Shaping a nanobody against a winged helix-turn-helix protein

A binder for this site has to satisfy several kinds of chemistry at once: exposed backbone groups that need hydrogen bonds, hydrophobic side chains that need cover, and charges of both signs. The target is a winged helix-turn-helix domain-containing protein from Betaproteobacteria, and the binder is a nanobody. Every structure and outcome here is computed, and nothing has been measured.

Target sequence: MTAQNQFDPSDTTKGRQRATLYTDLRKGTVSTIHAREVLGIMSPAARIMELRRQGHKIVTRAARVVDAAGVSHRSAIYELIVGAA

Starting nanobody: QVQLVESGGGLVQAGGSLRLSCAASRRTISNYAMAWFRQAPGKEREFVAKISGSGDSTTYGDSVKGRFTISRDKGKNTVYLQMDSLKPEDTAVYYCAASHPRDIHTGYTVFIYWGQGTQVTVSS

Predicted starting complex, target first:
Amino acid sequence: MTAQNQFDPSDTTKGRQRATLYTDLRKGTVSTIHAREVLGIMSPAARIMELRRQGHKIVTRAARVVDAAGVSHRSAIYELIVGAA
Amino acid sequence: QVQLVESGGGLVQAGGSLRLSCAASRRTISNYAMAWFRQAPGKEREFVAKISGSGDSTTYGDSVKGRFTISRDKGKNTVYLQMDSLKPEDTAVYYCAASHPRDIHTGYTVFIYWGQGTQVTVSS
């Protein structure tokens, strides 16, 4: 028996998060805020890194976020490149 | 993909007025939140004005409150920025930006889609 054979709920959750994120990336760009608040992915950057390791071409671009008071700041968005290469 | 095209920029004397337009091509923006940003040489892009998808809610940057008005005609897929009492400090490239409804959240809006910009130059 080894720790490598034990079910890790975190590993299952990461797999589901990657699938969810990939599905959304095929529909359009995904912001870090959308990933967190709508998709329930608290570490979007980590999931993106894992998808890149699987061979997906994903670009990170800067976006602007504006709050209700009109204050803006930078945020990240992710874009999947499909069929372009 | 939404493509945005700005128009209406130009050269104007201080105290004058200009009206900028932003139209979507290839897709309707009837439910999108829309915004104007501007960028002067050597400065970061600055928020100017935002209008909700319904047109019912507007927000302005402090430097333009009372002088600029954002509006939209949802039936024609067009957003406007009326700029009055223009000052030399308003000189910049003005960008139209759009937020898909999925990127509109309680308390903040994420702008992902951008036009190419239109130059506004205000001479003293």

Numbering is sequential along each chain and follows no antibody scheme. Residues belong to the binder unless marked as the target's. At the start, CDR3 pairs its backbone with target R64 and V66 and reaches across to target I33 and H34, while framework residues add packing and salt bridges. Each step edits the parent, the best design so far.

Step 1 makes H105D and G107R in CDR3. H105 rests on target I33, and G107 shares a backbone hydrogen bond with target A68. Predicted affinity rises, and both edits are kept. D105 hydrogen-bonds to target H34, and R107 forms a salt bridge with target E37. Nearby residues gain contacts with target T29, though R102 loses its bridge to target D24. Matching the helix's polar side chains probably helps, but neither edit can be credited alone.

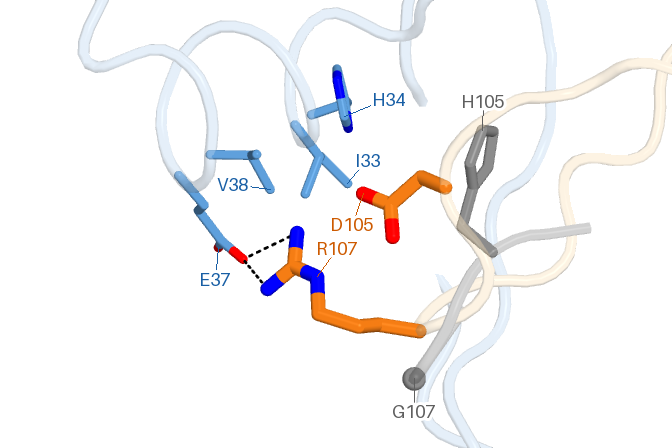
G107R and H105D near target I33, H34 and E37, with the old binder laid onto the new pose, old side chains gray, new ones orange and target residues blue. The close-ups each come from a single predicted structure, whose polar contacts are dashed; the description keeps to bonds found in a majority of the models.

Step 2 combines N31D, D103S, D105H and R107G. N31, in CDR1, has no steady contact, while the others engage target T29, H34 and E37, respectively. The variant is predicted to bind far worse. It has no reliable pose, perhaps because several polar links are altered together.

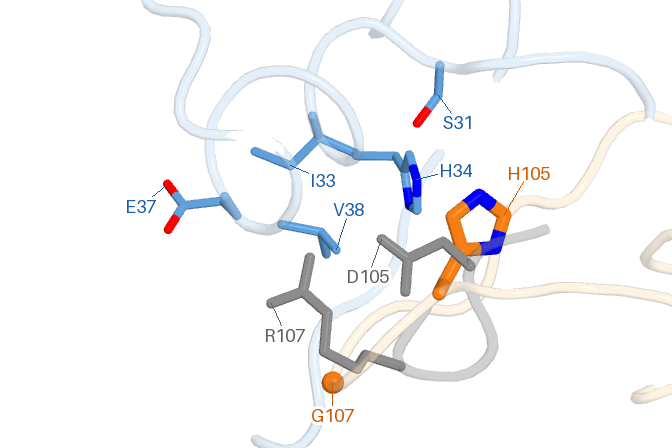
R107G and D105H beside target I33, H34 and E37.

Step 3 tries H100Y, I104R, R107N and F111E. H100 touches target T29, I104 nestles among target D24, K27, G28, V30 and H34, R107 pairs with target E37, and F111 covers target V66. Predicted affinity falls sharply. No dependable pose emerges, and placing charges at two packed hydrophobic positions is a plausible cause.

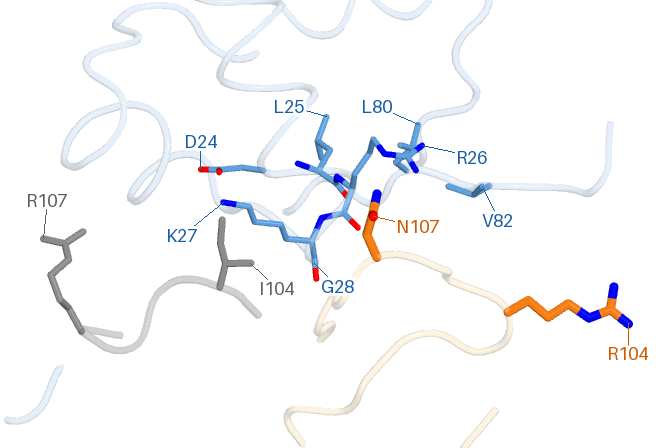
I104R and R107N, laid onto the parent's pose, with target D24, K27 and G28.

Step 4 makes I104T and D105E, where both old residues lie against target H34 and I104 also bonds to the backbone of target T29. The modelled interface deteriorates. E105 keeps a hydrogen bond to target H34 but no longer packs there, and T104 holds no steady contact. Threonine may be too small and polar, or glutamate too long.

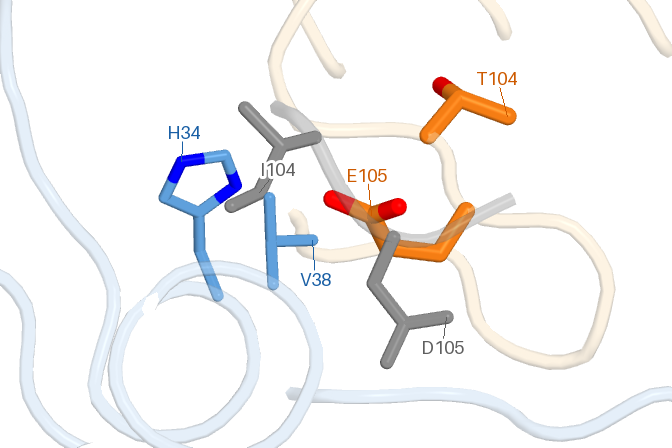
I104T and D105E near target H34 and V38, with the old binder laid onto the new pose.

Step 5 applies D105G and R107K to the partners of target H34 and E37. The result is inferior by the score. G105 has no lasting contact, and K107 makes a backbone bond with target A68 in place of the salt bridge. Positive charge alone does not seem to preserve that pairing, at least with glycine at 105.

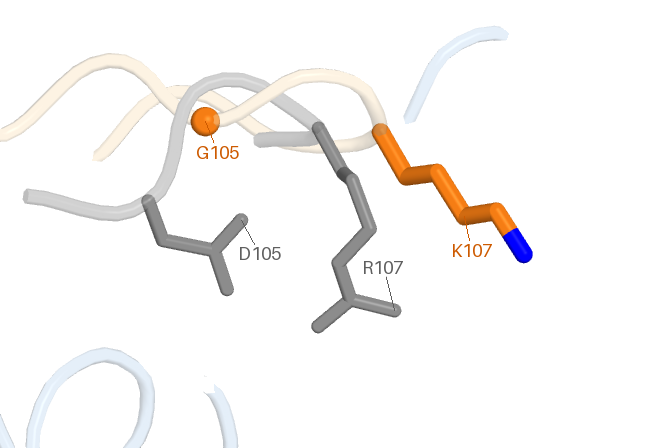
R107K and D105G, with the old binder laid onto the new pose and no target residue close enough to draw.

Step 6 brings D105N, R107H, Y108F and F111V. Besides the partners of target H34 and E37, this alters Y108, which touches target I33 and D67 and hydrogen-bonds to target E37, and F111, which lies on target V66. Predicted affinity drops steeply. Without a trustworthy pose, the lost charges, hydroxyl and ring all remain suspects.

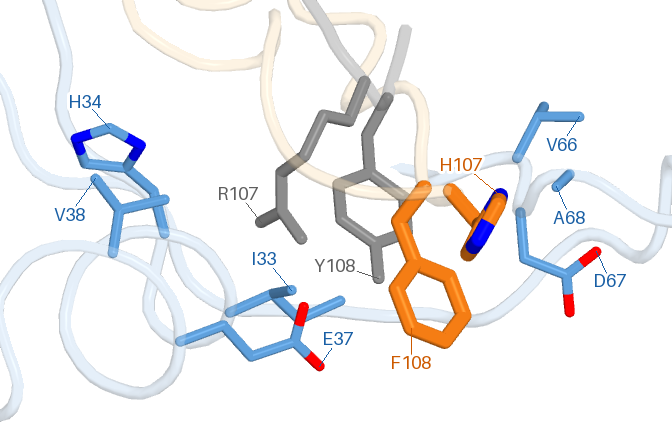
Y108F and R107H with target I33, E37 and D67.

Step 7 introduces I29F, R102N, D103N and T109V. I29, in CDR1, has no steady contact, R102 and D103 hydrogen-bond to target T29, and T109 pairs with the backbone of target V66. The modelled interface improves, and this becomes the parent. Those bonds persist, F29 stays out of contact, and N102 adds a hydrogen bond to the backbone of target K27, while Y108 loses its bond to target E37. The short amide at 102 may suit this spot, though its effect is not isolated.

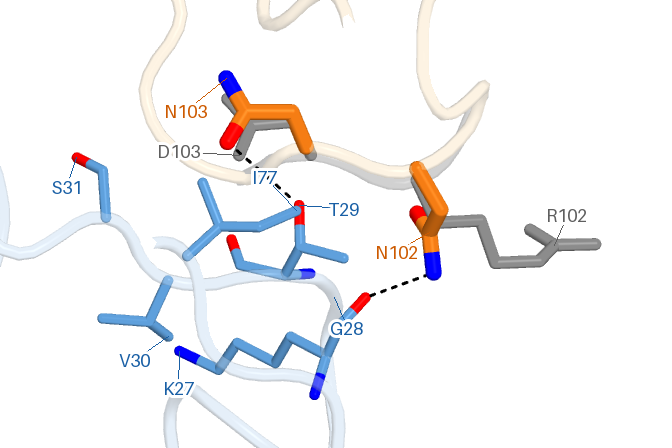
R102N and D103N beside target K27, G28 and T29.

Step 8 tests T59L, R107K, Y108W and V110A. T59, in CDR2, grazes target A68 to G70, R107 pairs with target E37, and Y108 and V110 both touch target V65. This design is far inferior by the score. Its placement is uncertain, but enlarging one packing residue while shrinking another could spoil their shared fit.

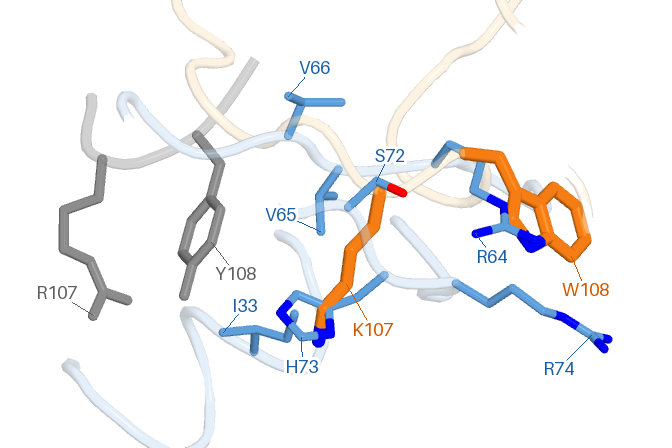
Y108W and R107K, laid onto the parent's pose, with target I33, V65 and V66.

Step 9 makes only D105F, at the residue bonded to target H34. Predicted affinity falls a long way, and no convincing pose remains. Phenylalanine is bulky and cannot replace the carboxylate's hydrogen bond, which suggests that this position needs a compact polar partner for the histidine.

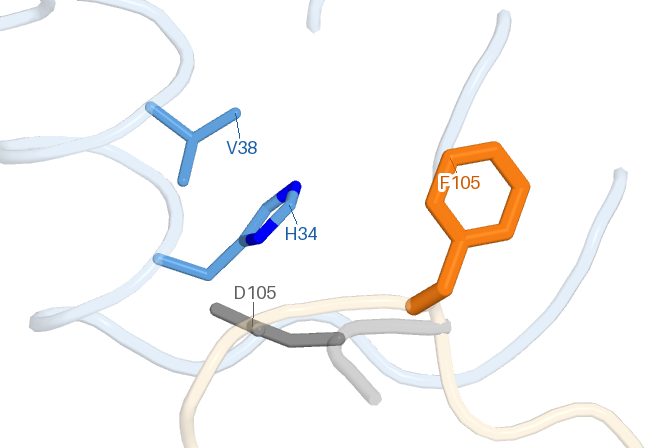
D105F next to target H34 and V38.

Step 10 pairs T59I, at the fringe near target A69, with I104Y, in the niche around target V30 and H34. The variant is predicted to bind much worse. It cannot be placed with confidence. Tyrosine may overfill the niche, although T59I could contribute.

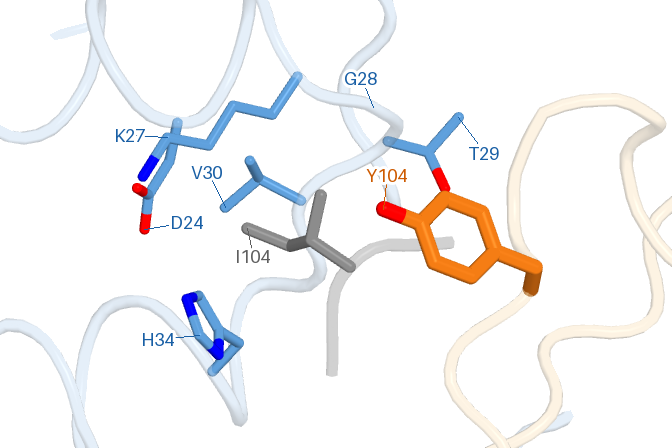
I104Y, laid onto the parent's pose, among target D24, K27, V30 and H34.

Step 11 combines D105N, R107Y, V109I and I112F. The first two positions engage target H34 and E37, V109 bonds to the backbone of target V66, and I112 sits on target A63 and I77. The modelled interface deteriorates severely, leaving no settled pose. Lost charges and added bulk are both possible causes.

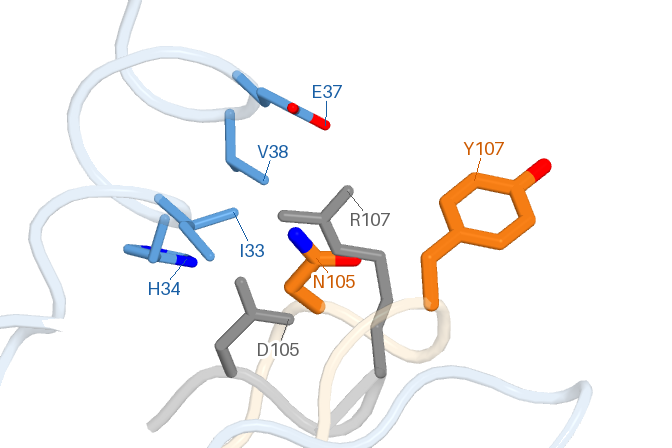
R107Y and D105N near target H34 and E37.

Step 12 makes K50M, N102L, V110W and I112M. K50, in CDR2, touches target V66, N102 bonds to target K27 and T29, and V110 and I112 both meet target I77. Predicted affinity falls greatly. The new residues still make contact, with W110 reaching target S31, but L102 cannot form the side-chain bond to target K27, and N103 releases target T29. Extra hydrophobic bulk apparently does not repay lost bonds or possible crowding.

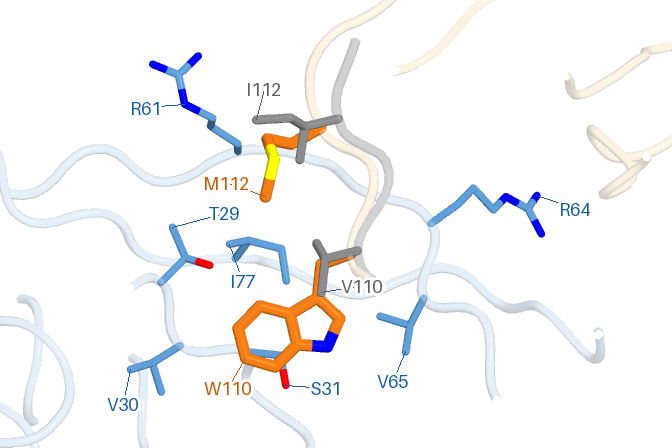
V110W and I112M with target S31, R61, V65 and I77.

Step 13 tries S99E, at a CDR3 position with no steady target contact. The design is superior by the score and becomes the parent. E99 has no steady contact either, but H100 gains a hydrogen bond to target T29 and packing on target I77, and framework E44 gains a salt bridge with target R64. N103 loses its bond to target T29. The benefit seems indirect, perhaps through the loop's shape.

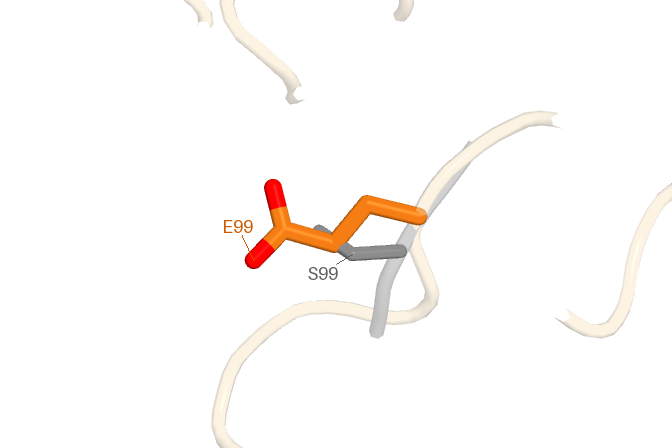
S99E, with no target residue near enough to draw.

Step 14 applies N103H, D105Y, F111G and Y113R. N103 and Y113 only brush the target, whereas D105 holds target H34 and F111 covers target V66. Predicted binding is far worse. With no reliable pose to inspect, losing the aspartate and the phenyl ring is only the likeliest explanation.

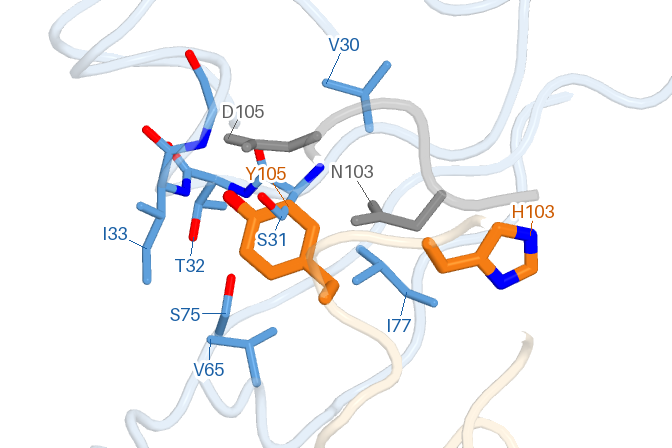
D105Y and N103H, laid onto the parent's pose, with target S31, I33 and H34.

Step 15 makes Y108N, replacing a ring that spans target I33, V65, V66 and D67. The modelled interface deteriorates markedly. N108 reaches only target V65 and D67, and H100 and V110 also lose contacts. The broad ring probably both covers hydrophobic surface and braces the loop.

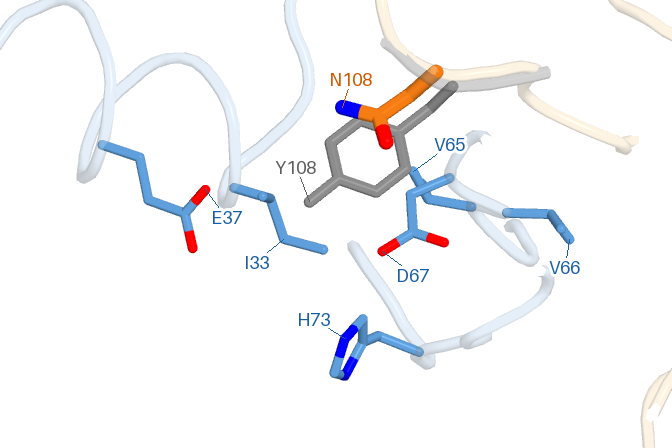
Y108N among target I33, V65, V66 and D67.

Step 16 tests V109T, restoring the starting residue at a position that pairs with the backbone of target V66. Predicted affinity is essentially unchanged, and the parent keeps valine. T109 makes the same bond, as expected when the main chain does the work and the side chains share a shape.

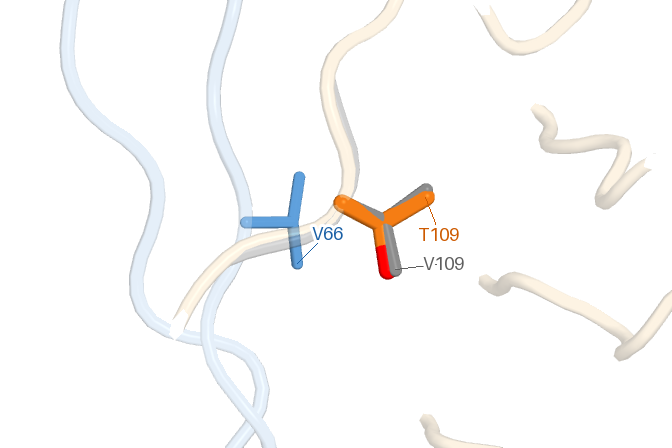
V109T beside target V66.

Step 17 brings T59D, V109D, F111W and I112Y. T59 skims the target near its A69, while the other three run along target R61 to V66. The variant is much inferior by the score, and its pose is unresolved. Aspartate generally suits strands poorly, and the larger rings may crowd the backbone pairing.

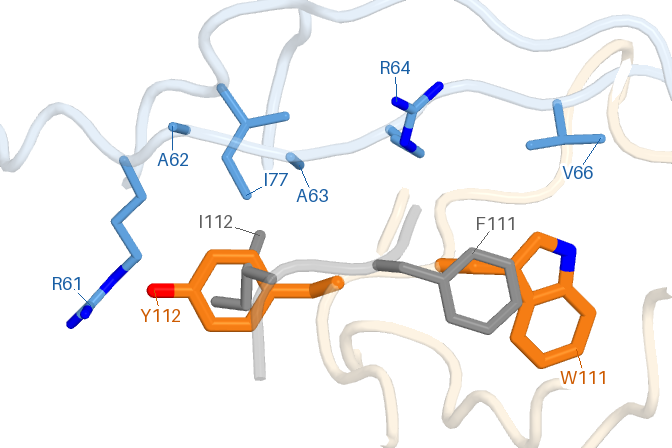
I112Y and F111W with target R61, R64, V66 and I77.

Step 18 joins N103S, at a residue lightly touching target T29 and S31, with D105H, at the partner of target H34. Predicted affinity falls heavily. S103 gains a hydrogen bond to target T29 as H100 loses one, and H105 has no steady contact. Together with step 9, this points to the missing aspartate.

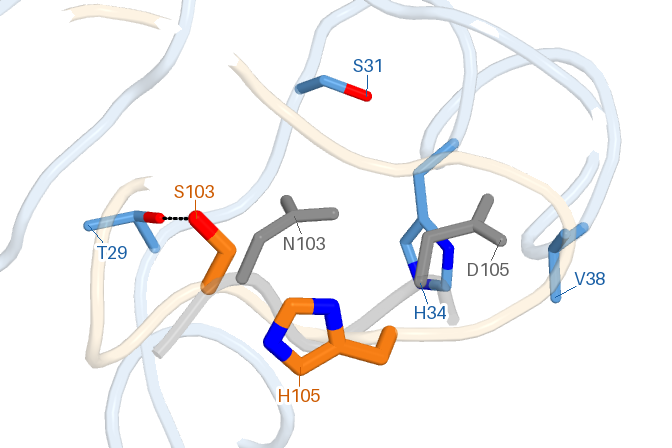
D105H and N103S near target T29, S31 and H34.

Step 19 makes F111Y, adding a hydroxyl to a residue that covers target V66 and pairs with the backbone of target R64. The design is predicted to bind far worse. Y111 retains both contacts, but framework E44 loses its salt bridges to target R64 and R74, and framework R45 comes close to the like-charged target R64. The hydroxyl may disturb this neighbouring charge network.

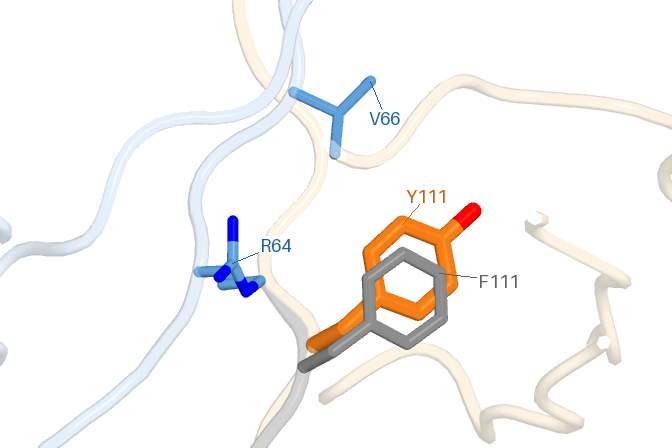
F111Y beside target R64 and V66.

The best design is the one from step 13, carrying I29F, S99E, R102N, D103N, H105D, G107R and T109V. It is predicted to bind far better than the start, with a confidently modelled interface.

Final nanobody: QVQLVESGGGLVQAGGSLRLSCAASRRTFSNYAMAWFRQAPGKEREFVAKISGSGDSTTYGDSVKGRFTISRDKGKNTVYLQMDSLKPEDTAVYYCAAEHPNNIDTRYVVFIYWGQGTQVTVSS

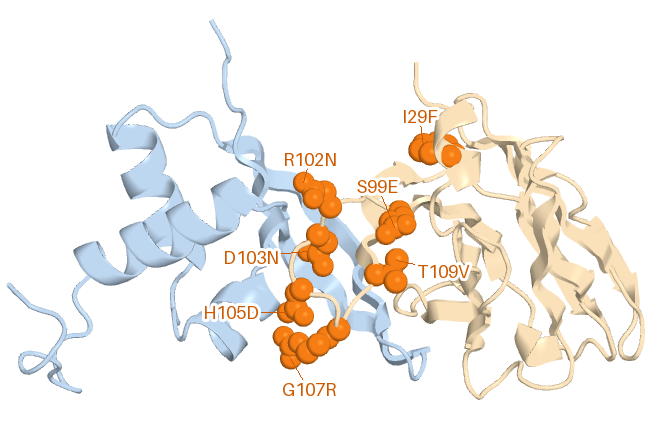
The whole final complex, with the target pale blue, the binder pale orange and side chains that differ from the start as orange spheres.

The predictions favor a CDR3 that pairs its backbone with target T29, R64 and V66 and presents closely fitted side chains. Against the helix, they favor aspartate at 105 for target H34 and arginine at 107 for target E37. For packing, they favor tyrosine at 108 and phenylalanine at 111, with medium aliphatic residues at 104, 110 and 112. Single edits support the choices at 105, 108 and 111, while the others rest on combined edits. Glutamate at 99 appears to help indirectly, H100 and N102 engage target T29, and 109 accepts valine or threonine. In the framework, F37, F47 and W114 supply packing, and E44 pairs with target R64 and R74. The predictions argue against replacing D105, trading the ring at 108 for a small polar group or adding a hydroxyl at 111, and, less certainly, against extra bulk or charge at the packed aliphatic positions.